A tyrosine on a strand of the target, an Lcl C-terminal domain-containing protein from Desulfonatronum sp. SC1, offered a binder both an aromatic ring to lean on and a hydroxyl for hydrogen bonding. The starting design, a 79-residue minibinder, laid two helices across it and the neighbouring loops.

Target sequence: MQTGLMWTKNANMFGSMDWDSATSRCVSLAVDSITGWRLPLIHEFPEIYGATRGEHPFEGIQGDYYWTSTHYTGYGENIRWAMNMLAGSLTRLHHITNRYYIWCVRNTY

Starting binder: MLKIEGLDFSGVSEYARRVFEEIRIAQEDATPAEMYEEISLRIEELKEMHKRGKETGESYEKNLKLLEELREQAKKQMQ

That tyrosine was Y65. Each candidate was made from the baseline, the best design up to that point, and compared with it. All structures and binding effects here were computed, and none was measured.

## Candidate 1

With E48->D in place, the binder was predicted to underperform the baseline. E48, on helix 2, had rested against the target's A87, and the variant could not be placed reliably. Aspartate keeps the charge but is a carbon shorter, so reach may have mattered.

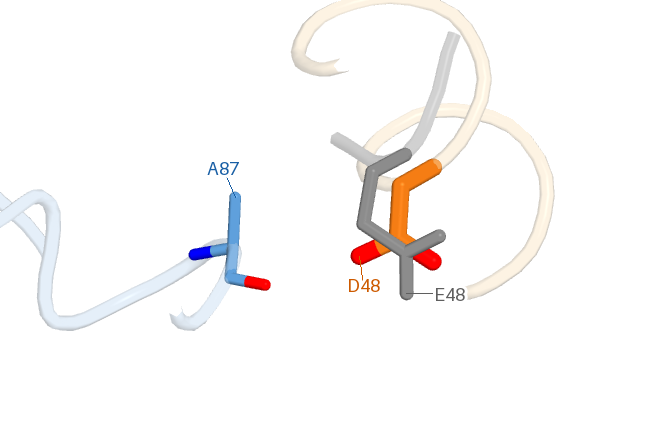
E48->D beside A87, with the old side chain in gray, the new one in orange and target residues in blue. Dashes in these pictures mark polar contacts in a single prediction; some don't hold up in repeat predictions, and the text doesn't count them.

## Candidate 2

Introducing Y15->R raised the predicted affinity, and this design became the baseline. Like the tyrosine it replaced on helix 1, the arginine lay against the target's Y65, which the binder's V19 now touched too. The binder's E45 and R52 lost hydrogen bonds to the target's S89 and L86 backbone, respectively. A positive charge may suit the nearby target D64, although this model showed no salt bridge from R15.

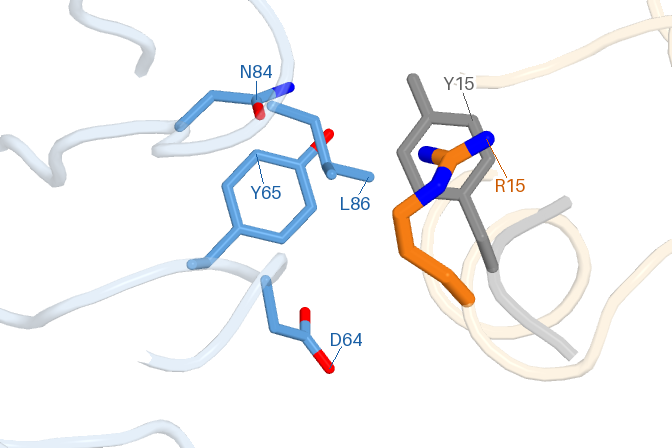
Y15->R with the target's D64, Y65, N84 and L86.

## Candidate 3

V19->A with R42->E greatly weakened predicted binding, leaving no dependable model of the complex. V19 had touched the target's Y65, while R42, on helix 2, had hydrogen bonded to Y65 and the R92 backbone. Alanine offers less surface and glutamate cannot donate those bonds, so either change could have been responsible.

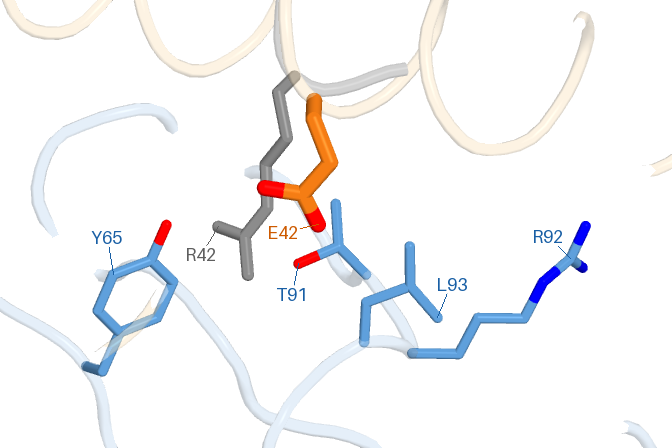
R42->E with the target's Y65, T91, R92 and L93.

## Candidate 4

Engineered into the baseline, I25->L and E45->Y sharply loosened modelled binding, and the binder's position became uncertain. I25, on helix 1, had leaned on the target's H94 and H95. E45, on helix 2, had nestled against the target's Y65 and N84, hydrogen bonding to both. A bulky ring might fit that polar spot poorly, though the accompanying change prevented a firm conclusion.

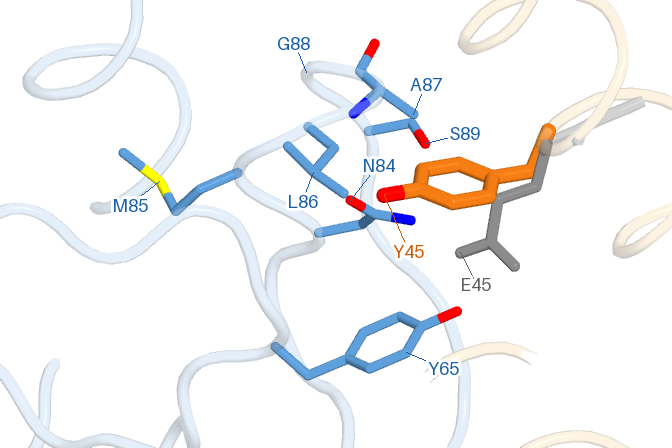
E45->Y laid onto the baseline's pose, near the target's Y65, N84 and S89.

## Candidate 5

With D29->N, E38->V and E48->P in place, the binder was predicted to fall far below the baseline, and no trustworthy pose emerged. D29 had touched the target's G76, and E48 its A87. E38, on helix 2, had formed a salt bridge with the target's R92 and a hydrogen bond with Y75. Valine can make neither, and proline tends to break helices, so there were several plausible causes.

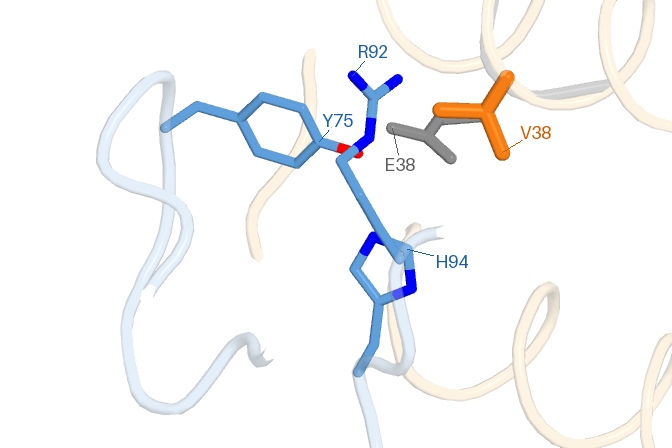
E38->V laid onto the baseline's pose, with the target's Y75, R92 and H94.

## Candidate 6

Introducing R18->V, E21->K and E34->D lowered the predicted affinity. On helix 1, R18 had paired with the target's D64 and touched Y100, whereas valine only grazed N98. K21 lost the glutamate's contact with the target's H95, while D34 stayed against Y75. The binder's R15 took over the D64 salt bridge, but its E22 lost hydrogen bonds to Y100 and the H94 backbone. The cost probably lay along helix 1.

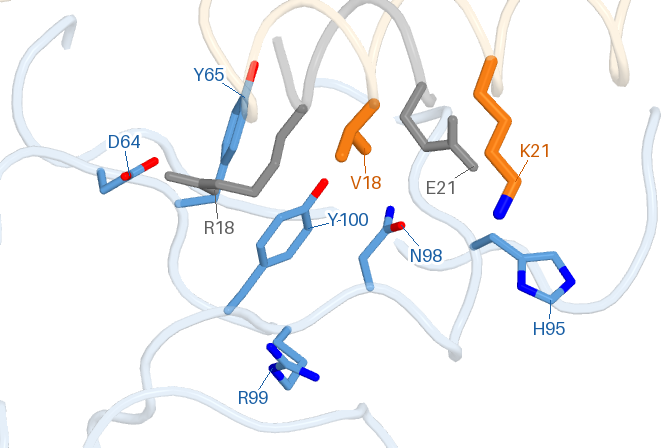
R18->V and E21->K near the target's D64, H95, N98 and Y100.

## Candidate 7

R15->K with E45->K weakened predicted binding severely, and the complex could not be modelled with confidence. Lysine kept the charge at position 15 but lacked the flat guanidinium group that can lie against a ring such as the target's Y65. At position 45, it replaced a hydrogen bond acceptor with a donor, a likely mismatch for the target's Y65 and N84.

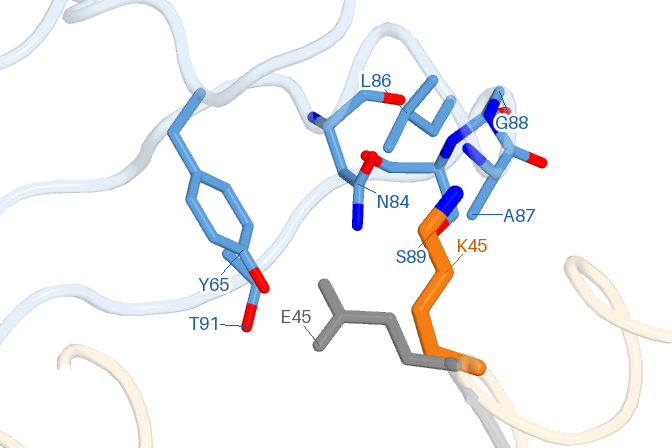
E45->K laid onto the baseline's pose, near the target's Y65, N84 and S89.

## Candidate 8

Engineered into the baseline, I25->L and E45->K greatly loosened predicted binding, again without a reliable pose. This time the binder kept R15, which suggested that losing E45's bonds to the target was costly in itself. Leucine's different branching beside the target's H94 and H95 could also have contributed.

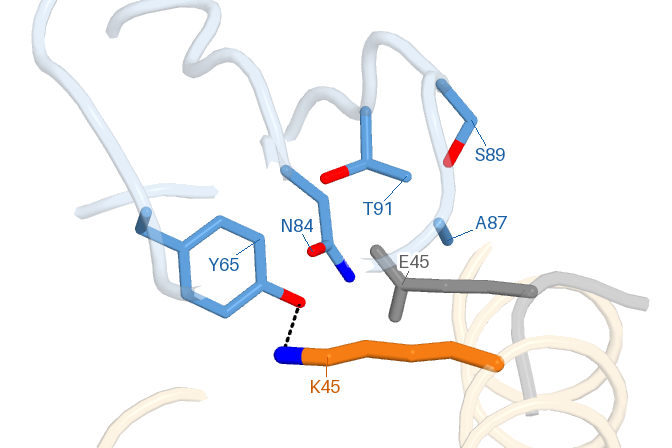
E45->K with the target's Y65, N84, A87, S89 and T91.

## Candidate 9

With A26->S and E45->M in place, the binder was computed to perform far worse than the baseline, and its placement was unresolved. Serine added polarity where A26, on helix 1, had touched the target's H94. Methionine roughly matches glutamate in size but hydrogen bonds poorly, hinting that filling the space beside the target's Y65 and N84 was not enough.

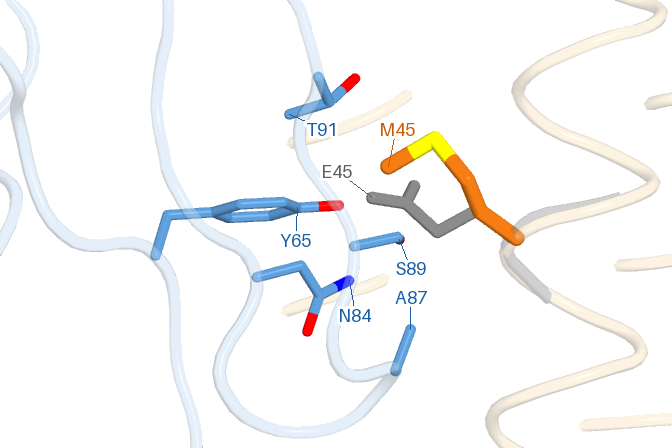
E45->M laid onto the baseline's pose, near the target's Y65, N84 and S89.

## Candidate 10

Introducing R18->W, E38->L and M49->Y lowered the predicted affinity steeply and left no credible pose. The first two changes removed the charges that had paired with the target's D64 and R92. The third put a rigid ring on helix 2 where flexible methionine had met the target's L86 and A87. Their individual costs could not be separated.

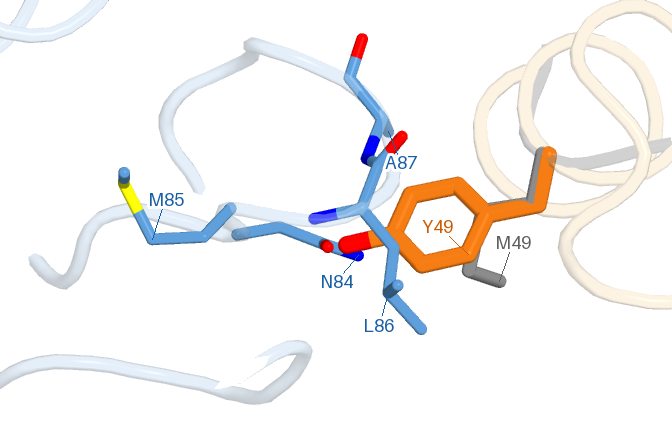
M49->Y laid onto the baseline's pose, with the target's N84, M85, L86 and A87.

## Candidate 11

D29->E had essentially no effect on predicted binding, and the baseline was kept. The longer side chain, late in helix 1, still touched the target's G76 and added a hydrogen bond to the E77 backbone. The extra bond brought no evident benefit, perhaps because water competes well for exposed polar groups.

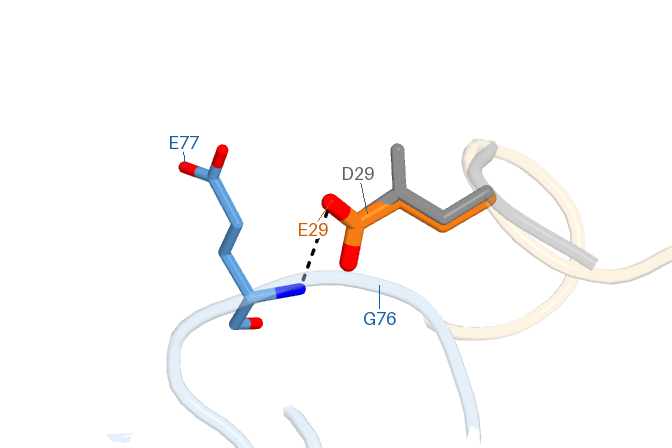
D29->E with the target's G76 and E77.

## Candidate 12

Engineered into the baseline, R52->Q loosened modelled binding by a large margin. R52, on helix 2, had hydrogen bonded to the target's Y49 and the A87 backbone, whereas the shorter glutamine met L86 and bonded to its backbone. The binder's E37 gained a salt bridge with the target's R92, but R15 and V19 left Y65, and R18 left Y100. That distant rearrangement may have mattered more than the local exchange.

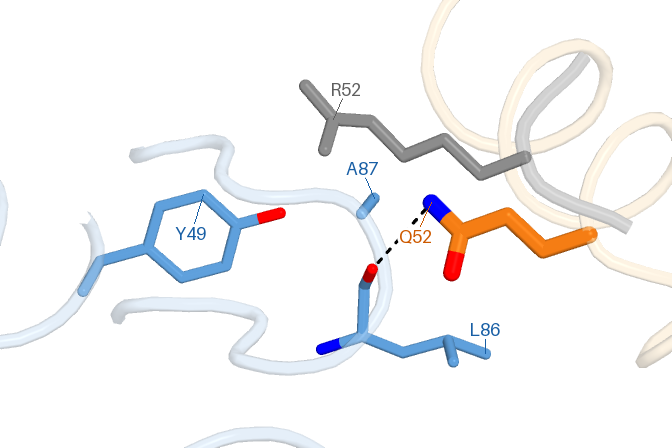
R52->Q with the target's Y49, L86 and A87.

## Candidate 13

With E48->F in place, the binder was predicted to trail the baseline by a wide margin and could not be positioned reliably. The target's small A87 had evidently offered no good home for a large ring. Since aspartate had also fared worse, glutamate's combination of length and polarity seemed to matter, although its modest contact did not explain so large a drop.

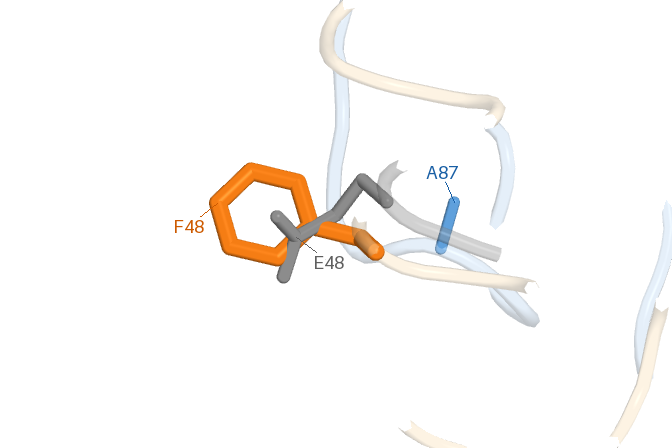
E48->F beside the target's A87.

## Candidate 14

Introducing S13->N, R15->H and E34->W greatly lowered the predicted affinity. Loop position 13 stayed clear of the target, and H15 lay against the target's Y65 and hydrogen bonded to it. On helix 2, E34 had touched the target's Y75, while tryptophan also reached Y72, R92 and L93. Meanwhile, the binder's V19 lost Y65, and its E22 and I25 lost interactions with H94. Broader contact in one place may have come at helix 1's expense.

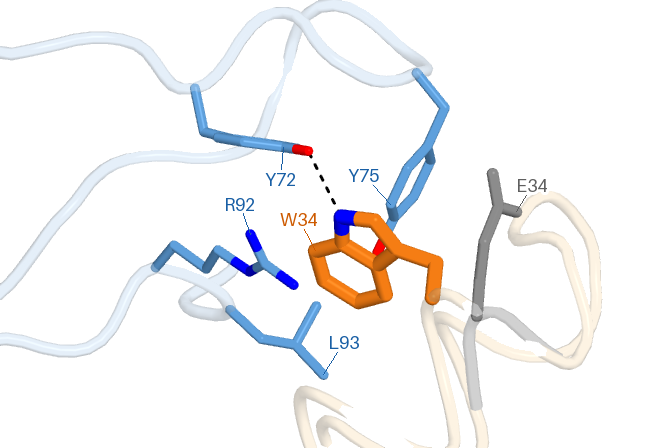
E34->W with the target's Y72, Y75, R92 and L93.

## Candidate 15

I25->K with D29->E improved predicted binding, and both were carried into a new baseline. K25 gave up the target's H94, kept H95 and hydrogen bonded to T97 and N98. E29 moved from the target's G76 to rest against I79 and hydrogen bond with N78, and the binder's E37 paired with R92. Long polar side chains seemed to suit these loops. Because D29->E alone had been neutral, the gain probably needed the lysine, alone or in partnership.

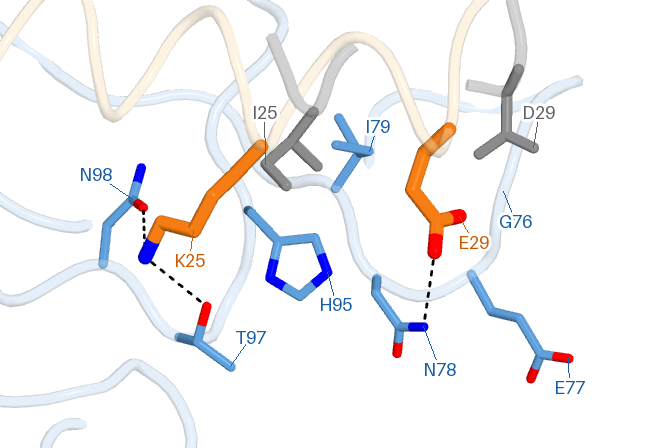
I25->K and D29->E with the target's G76 to I79, H95, T97 and N98.

## Candidate 16

Engineered into this baseline, E5->D, H50->N and R52->Q tightened predicted binding, and all were carried forward. Positions 5 and 50 made no lasting target contact before or after. R52 had bonded to the target's Y49 but sat near its like-charged R53, whereas Q52 only brushed Y49, L86 and A87. The binder's E29 gained bonds to the target's G76 and E77 backbone, and T31 met Y75.

Relief of repulsion may have helped. However, R52->Q alone had been predicted to harm the earlier baseline, so any benefit presumably depended on the other changes or the altered pose.

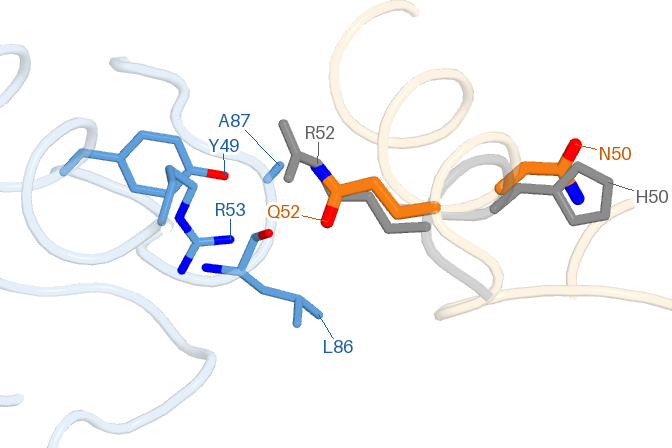
R52->Q and H50->N with the target's Y49, R53, L86 and A87.

## Candidate 17

With E45->R and K54->R in place, the binder was predicted to fall well short of the baseline, with no dependable pose. K54, in a loop, had touched the target's L86, and arginine was a conservative replacement. Reversing the charge of E45, which had bonded to the target's Y65, N84 and S89, was the likelier cause.

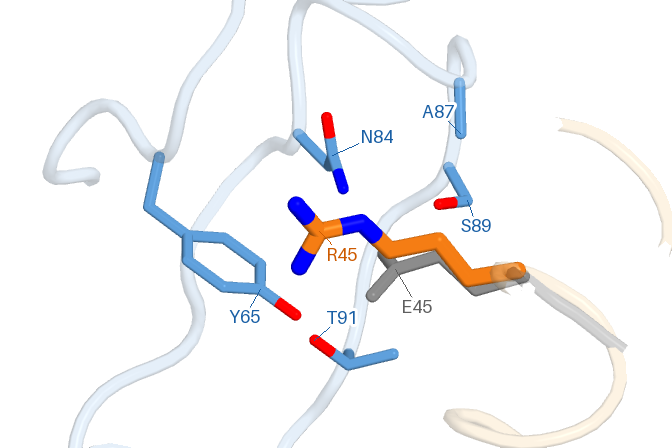
E45->R laid onto the baseline's pose, near the target's Y65, N84 and S89.

Candidate 16 was the best design overall, with a confidently modelled interface and predicted binding far better than the start's. It carried E5->D, Y15->R, I25->K, D29->E, H50->N and R52->Q.

Final binder: MLKIDGLDFSGVSERARRVFEEIRKAQEEATPAEMYEEISLRIEELKEMNKQGKETGESYEKNLKLLEELREQAKKQMQ

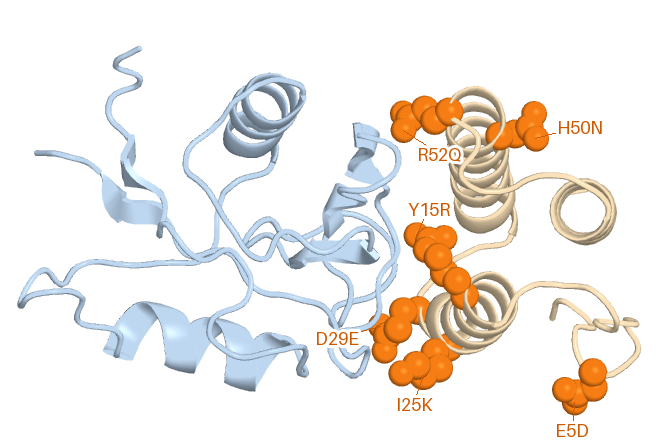
The final complex, with the target in pale blue, the binder in pale orange and side chains that differ from the start as orange spheres.

The predictions favored a largely polar binder face. On helix 2, they favored E45 bonding to the target's Y65, N84 and S89: every candidate replacing it fared far worse, though none changed it alone. The binder's E37 and E38 paired with the target's R92, and R42 bonded to the L93 backbone, while E48 and M49 covered the target's L86 and A87 patch. On helix 1, the models favored arginines at 15 and 18 facing the target's D64, E22 bonding to Y100, lysine at 25 reaching T97 and N98, and glutamate at 29 along the G76 to I79 loop.

They argued against shortening E48 or making it aromatic and, less directly, against removing these charged partners or adding bulky rings. The value of glutamine at binder position 52 appeared to depend on the rest of the design.